# Reading a minibinder interface, side chain by side chain

The target was an NlpC/P60 domain-containing protein from Acinetobacter.

Target sequence: MSIDNLLDRTWSNEYTCNEFAIEAWMQITGEDIAKRLQDSLNGQKPFKKLRKQKSPCIVYMTNNDRSSTHVGLFYCDKLLHLTPCGVQFIPLEFMQNHFKEVRFYK

Starting minibinder: MKYEEDFERLYTAVKKGLSKKELMRHQYKVFLIVSFNLKVFGPLRPKAYKLLKAIDEYKGGNYDKVLEAGEELYAAFLKVKAENN

Structure prediction before any mutation:
């Protein structure tokens, strides 16, 4: 599934990494995860935790319990995510210097 | 200053005229640094985006937009560095 139409999204107060992940997941899988993602970010466990990344899966990135969670998708062996500076589709290892914890969910 | 080497590597890559793929690898690192350290590097956000677009749009030929954006981003980094010392 092509993701080229997603590459022009921009970060705003109303459209962050969360909204991008929801839109991209719907396009890739046909599933609307808006409620499940909101529930997950509010501390509930609506996703199955994976032992390692799978294509596709949800990627949660955080530094500690007090930090906001950054969210993206693992797809075609890369991380697809929206940042304050725009969309990236990059090898996941680029994130290792920015987040202490990376978790995978489906 | 933390991350100084990453900004220097990107600027060096721009000045050397490295391939689009190599420029994007260096840009991805700096882009993430800016994105996840906005309290310090927030003023760099529009300049980082400008460089990303210039690299993305470069198809060979005139390199001036990439060079200008790269110089502008590095100059802004140096200003932030000076203001935080």
């Amino acid at each position: 599934m092509s993701i080229d139409n997603l590459l022009d999204r921009t970060w705003s107060n109303e459209y962050t990494c969360n909204e991008f992940a929801i839109e991209a997941w719907m396009q890739i899988t046909g599933e609307d995860i808006a409620k499940r993602l909101q529930d997950s970010l509010n501390g509930q466990k609506p996703f199955k935790k994976l032992r390692k990344q799978k294509s596709p899966c949800i990627v949660y990135m955080t530094n500690n319990d007090r930090s906001s969670t950054h969210v993206g998708l693992f797809y075609c062996d890369k991380l697809l995510h929206l940042t304050p500076c725009g969309v990236q589709f990059i090898p996941l290892e680029f994130m290792q210097n920015h987040f202490k914890e990376v978790r995978f969910y489906k | 200053m933390k991350y100084e080497e990453d900004f220097e590597r990107l600027y060096t890559a721009v000045k050397k005229g490295l391939s689009k793929k190599e420029l994007m690898r260096h840009q991805y690192k700096v882009f993430l640094i800016v994105s996840f350290n906005l309290k310090v590097f927030g003023p760099l956000r529009p300049k980082a985006y400008k460089l990303l677009k210039a690299i993305d749009e470069y198809k060979g030929g005139n390199y001036d937009k990439v060079l200008e954006a790269g110089e502008e981003l590095y100059a802004a980094f140096l200003k932030v560095k000076a203001e935080n010392n």

Every structure and binding effect described here was computed, not measured.

## The middle of binder helix 2

The first step changed binder Ser35 to Leu. The serine had hydrogen-bonded to target Thr83 and the Cys85 backbone while resting against Pro84. Predicted binding trailed that of the parent, meaning the best design so far. The variant could not be placed reliably on the target, but leucine has no hydroxyl and probably forfeited those bonds.

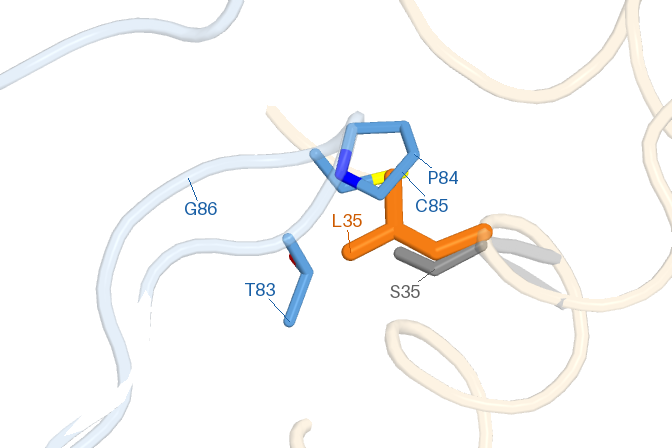
Ser35 to Leu, overlaid on the parent's pose near target Thr83, Pro84 and Cys85, with the old side chain gray, the new one orange and target residues blue. Only one of the repeated predictions is pictured each time, with dashes for its possible hydrogen bonds; only those that persist from model to model count as bonds in the text.

Next, binder Leu32, nestled among target Gln88, Phe94, Met95 and His98, became Phe. The computed effect was a reduction in binding. No dependable bound structure emerged; a rigid ring may have fitted poorly where leucine sat.

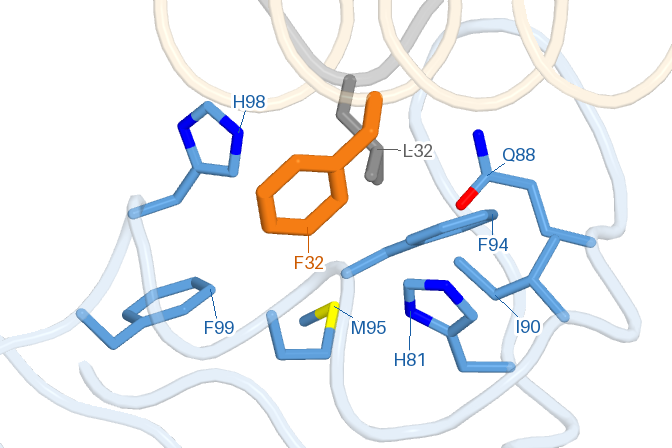
Leu32 to Phe, among target Gln88, Phe94, Met95 and His98.

Binder Leu32 to Tyr altered the same contact site. It was predicted to destabilize binding. Its contacts were uncertain, though tyrosine plausibly shared phenylalanine's problem of shape.

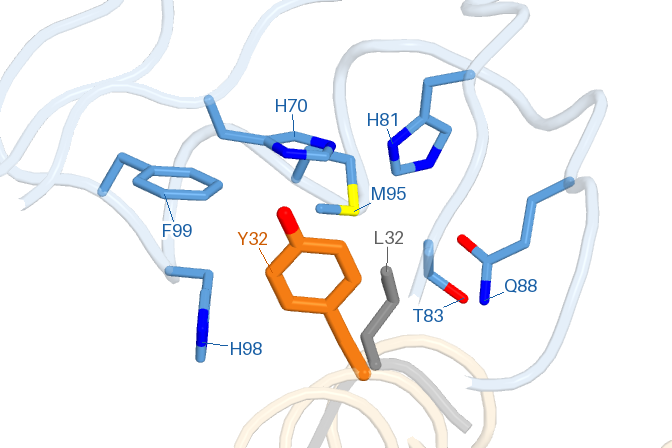
Leu32 to Tyr, near target Gln88, Met95, His98 and Phe99.

Pairing Leu32 to Phe with Ser35 to Gln changed the binder residues facing target Phe94 and Thr83 together. The target was expected to be bound less well than by the parent. The docking was unresolved, and both larger side chains may have crowded it.

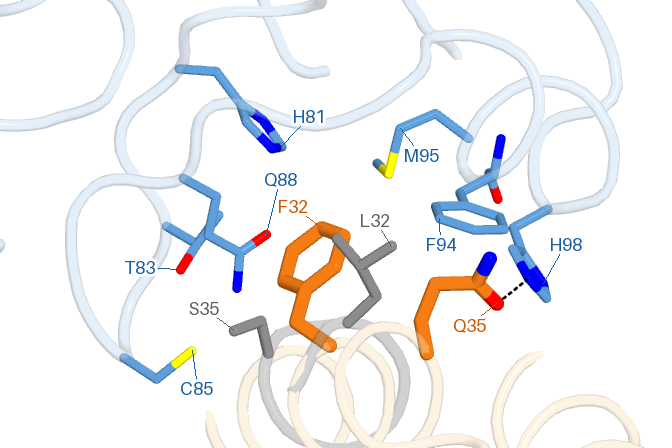
Leu32 to Phe and Ser35 to Gln, with target Thr83, Cys85, Gln88 and Phe94.

Ser35 to His and Leu38 to Glu replaced binder residues that both lay against target Pro84. Modelled binding fell short of the parent's. With no trustworthy structure, bulk at position 35 could not be separated from charge at position 38 as a cause.

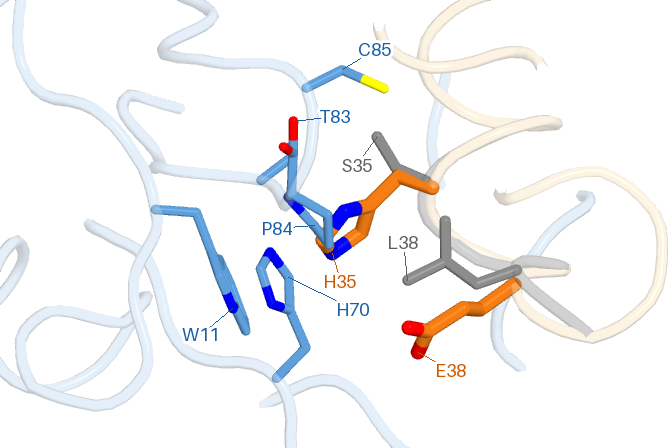
Ser35 to His and Leu38 to Glu, overlaid on the parent's pose beside target Thr83, Pro84 and Cys85.

Binder Ser35 to Met again replaced the partner of target Thr83 and Cys85. The predicted result was reduced binding. The pose was unclear, but even a flexible side chain had not substituted for serine, suggesting a need for something small and polar.

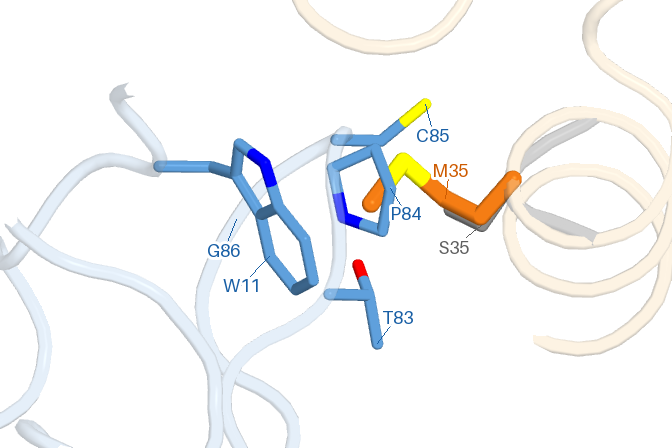
Ser35 to Met, overlaid on the parent's pose near target Trp11, Thr83 and Cys85.

Binder Leu32 to Thr came with Arg45 to Val. The leucine had sat by target Phe94 and Met95, while the arginine had touched Pro84 and Cys85 and hydrogen-bonded to the Pro84 backbone. The pair was computed to be destabilizing for binding. No clear complex resulted. Threonine may have underfilled the leucine's site, though neither mutation was tested alone.

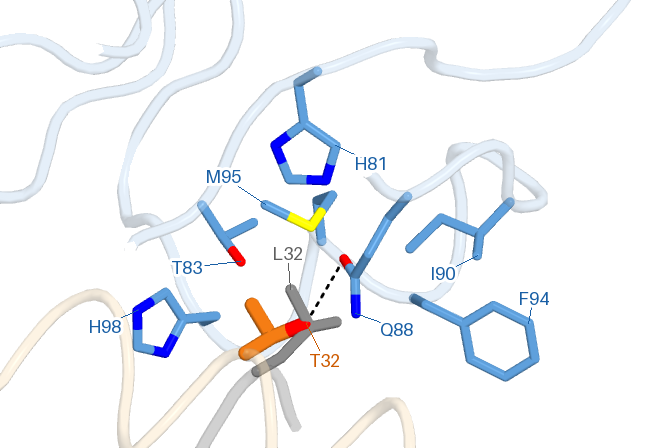
Leu32 to Thr, facing target Gln88, Phe94, Met95 and His98.

## Binder helix 3 beside target Cys85

Still on the starting design, Tyr49 to Arg replaced a binder residue that only grazed target Cys85. The target was predicted to be bound better, and this variant became the parent. Arg49 settled against Cys85, and binder Arg45 gained a hydrogen bond to the backbone of target Trp11. The flexible arginine probably reached the Cys85 loop more easily than a ring could.

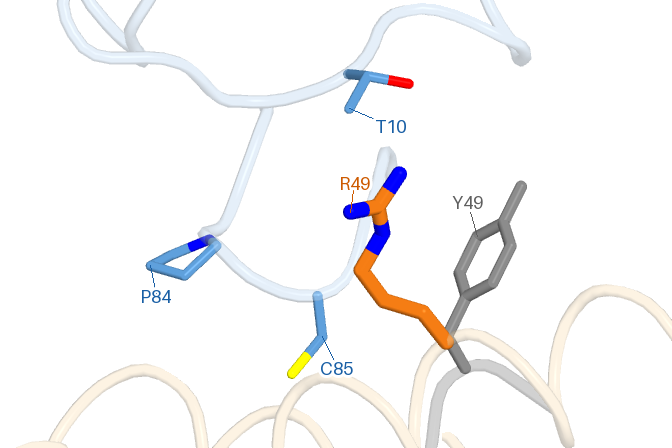
Tyr49 to Arg, beside target Thr10, Pro84 and Cys85.

Binder Arg49 to Ser then shortened that new neighbor of target Cys85. Predicted binding lagged behind the parent's, so arginine stayed. The serine hydrogen-bonded to the Cys85 backbone, and binder Phe31 picked up contacts with target Thr83, Gly86 and Gln88. These gains did not explain the decline.

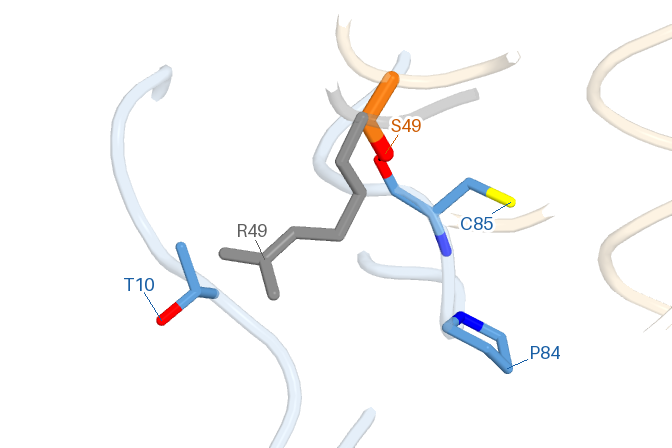
Arg49 to Ser, beside target Thr10, Pro84 and Cys85.

## The patch around target His98

Binder Ile33, which only brushed target His98 in this parent, became Tyr. The modelled effect was a drop in binding. The ring did lie against His98, so the contacts alone left the drop unexplained.

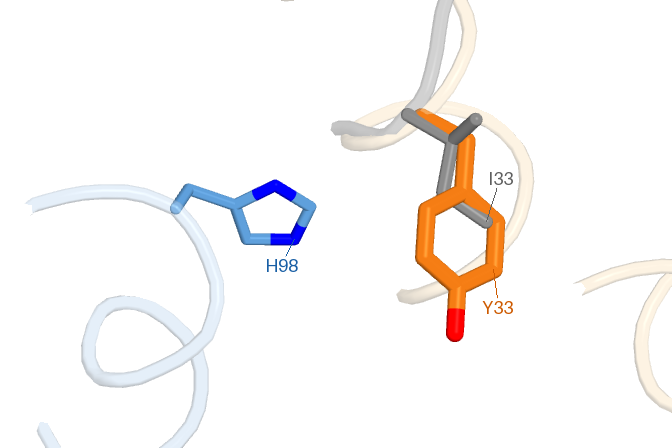
Ile33 to Tyr, next to target His98.

Binder Leu32 to Gln put an amide at the position contacting target Gln88, Phe94, Met95 and His98. It was predicted to be strongly destabilizing for binding. No reliable placement was found. Glutamine is close to leucine in size, so the site probably needed nonpolar character as well as a suitable shape.

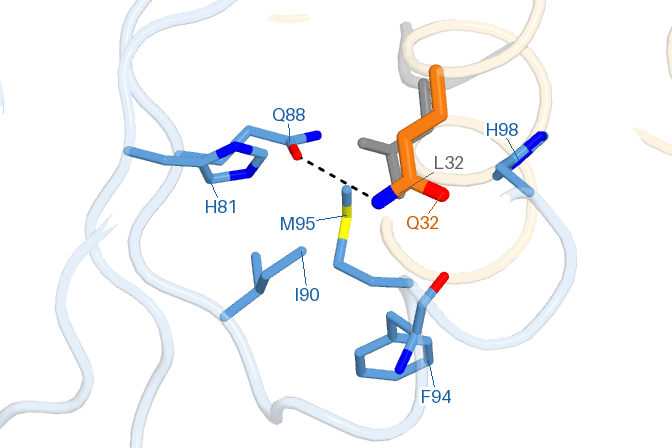
Leu32 to Gln, among target Gln88, Phe94, Met95 and His98.

Binder Phe36 to His swapped the ring lodged against target His70, Met95, His98 and Phe99. The target was expected to be bound far less well. The new contacts could not be assigned, but a smaller, more polar ring likely suited this largely aromatic patch poorly.

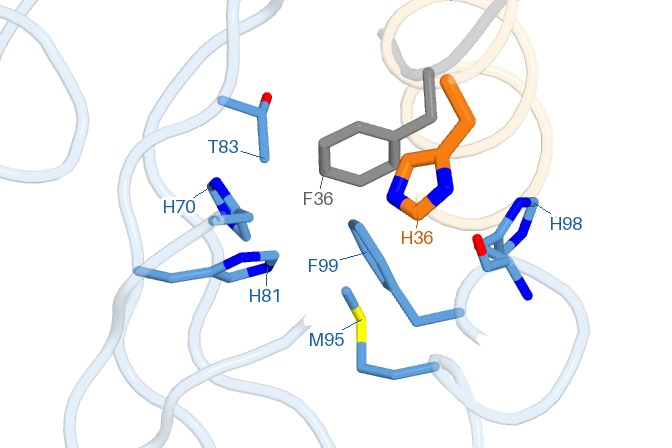
Phe36 to His, overlaid on the parent's pose among target His70, Met95, His98 and Phe99.

Leu32 to Asn and Leu38 to Arg replaced binder leucines touching the target's Phe94 patch and Pro84, respectively. Computed binding fell far behind the parent's. The bound arrangement was uncertain. Asparagine may have repeated glutamine's polarity problem, although the arginine could also have contributed.

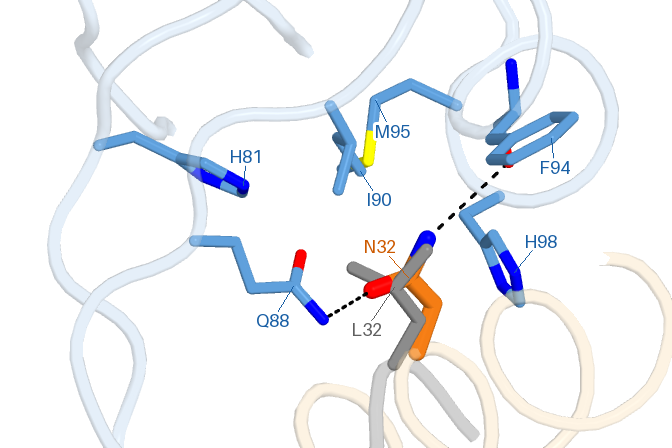
Leu32 to Asn, near target Gln88, Phe94, Met95 and His98.

## Around the target's Cys85 loop and Gln88 strand

Binder Ile33 to His was combined with Leu52 to Trp. The isoleucine had skimmed target His98, and the leucine had just reached Cys85 and Gly86. The predicted effect was a large reduction in binding. No convincing pose remained; tryptophan might have crowded the loop, but its effect was not isolated.

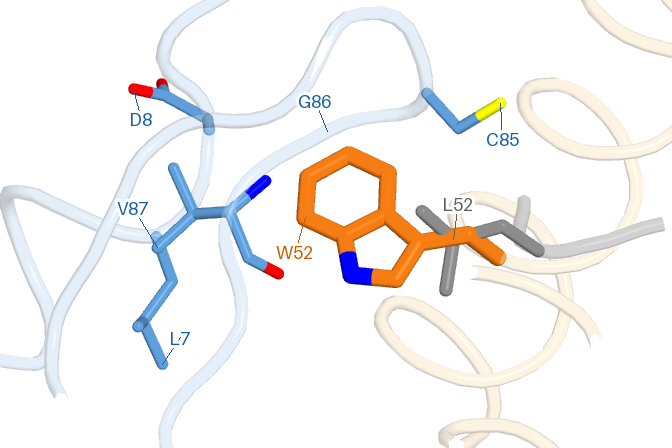
Leu52 to Trp, near target Leu7, Cys85, Gly86 and Val87.

Binder Phe31 to Ala trimmed a ring that leaned on target Cys85. It was modelled as strongly stabilizing for binding and joined Arg49 in the new parent. Alanine kept the Cys85 contact, while binder Arg25 took over from Tyr28 against target Phe94. Removing the ring perhaps let helix 2 seat more comfortably.

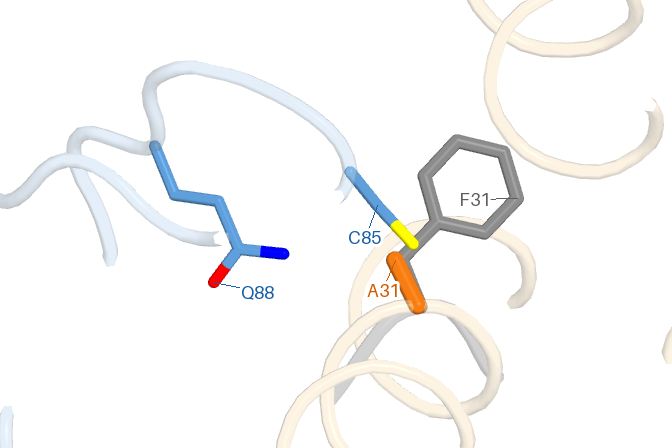
Phe31 to Ala, beside target Cys85 and Gln88.

Phe36 to Gln and Arg49 to Gly removed the binder's ring from the target's Phe99 patch and its arginine from beside Cys85. The target was predicted to be held far more weakly than by the parent. The complex was poorly defined. Lost aromatic packing would fit the earlier histidine result, and glycine may also have loosened helix 3.

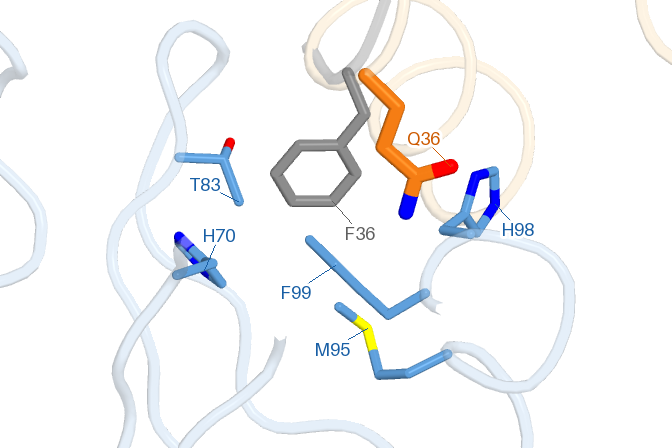
Phe36 to Gln, overlaid on the parent's pose near target His70, Met95, His98 and Phe99.

Binder Arg45 to Val returned, now with Asp56 to Arg. Arg45 had touched target Pro84 and hydrogen-bonded to the Trp11 and Pro84 backbones, whereas Asp56 had no lasting partner on the target. Predicted binding surpassed the parent's, and both mutations were kept.

Val45 lay against target Pro84 and Cys85, and Arg56 hydrogen-bonded to the backbones of target Leu7 and Val87. Binder Arg49 inherited the bonds to Trp11 and Pro84, while binder Ala48 met Cys85. The pair seemed to spread the binder's grip along helix 3, with arginines well suited to donating hydrogen bonds to backbone carbonyls. Neither mutation could be credited alone.

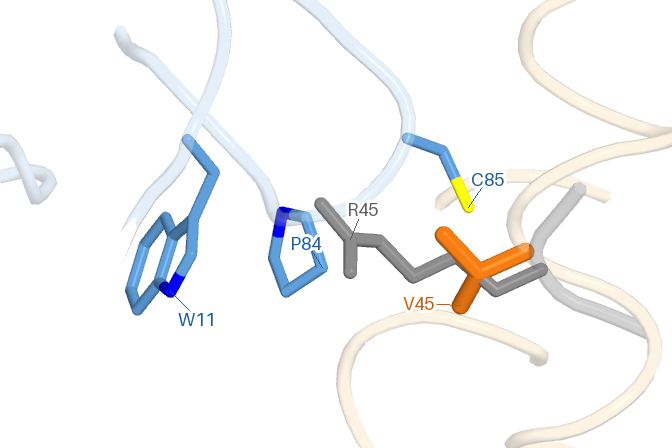
Arg45 to Val, beside target Trp11, Pro84 and Cys85.

Binder Tyr28 to Thr shrank a residue that touched target Gln88 and Ile90 and hydrogen-bonded to Gln88 through its own backbone. The computed effect on binding was about neutral, and the parent was retained. Threonine kept the backbone bond and contacted target Ile90 and Phe94, suggesting that the ring was dispensable.

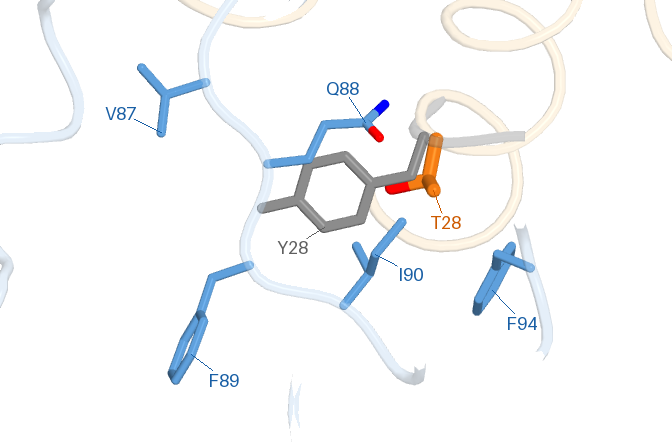
Tyr28 to Thr, near target Gln88, Ile90 and Phe94.

## What this target wants from a binder

The best design carried Phe31 to Ala, Arg45 to Val, Tyr49 to Arg and Asp56 to Arg. Its interface was confidently modelled, and its predicted binding ranked far above that of the start.

Final minibinder: MKYEEDFERLYTAVKKGLSKKELMRHQYKVALIVSFNLKVFGPLVPKARKLLKAIREYKGGNYDKVLEAGEELYAAFLKVKAENN

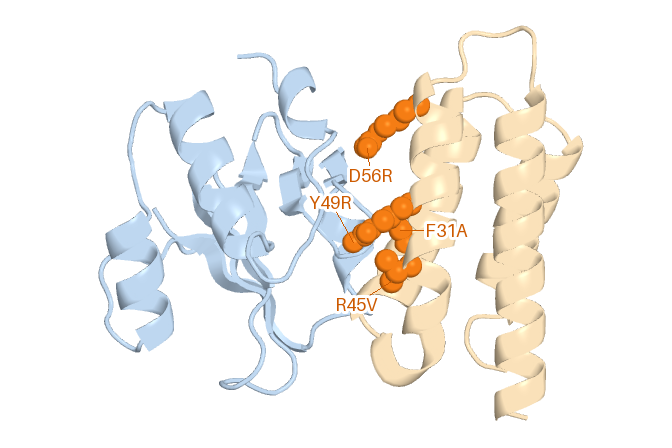
The final complex, with the target pale blue, the binder pale orange and side chains that differ from the start as orange spheres.

On binder helix 2, the predictions favored keeping three anchors: aliphatic Leu32 against target Gln88, Phe94, Met95 and His98; small, polar Ser35 bonding to Thr83 and the Cys85 backbone; and aromatic Phe36 against His70, Met95, His98 and Phe99. They strongly preferred alanine to phenylalanine at binder position 31, while position 28 accepted tyrosine or threonine.

On helix 3, they favored Arg49 together with the pairing of compact, nonpolar Val45 and long, charged Arg56, an arrangement that covered target Pro84 and Cys85 and let both arginines reach the target's backbone.

The predictions argued against aromatic or polar residues at binder position 32, larger ones at 35, polar ones at 36, tyrosine at 33 and serine at 49. Those last two mutations both added contacts, so touching more of the target did not by itself improve predicted binding.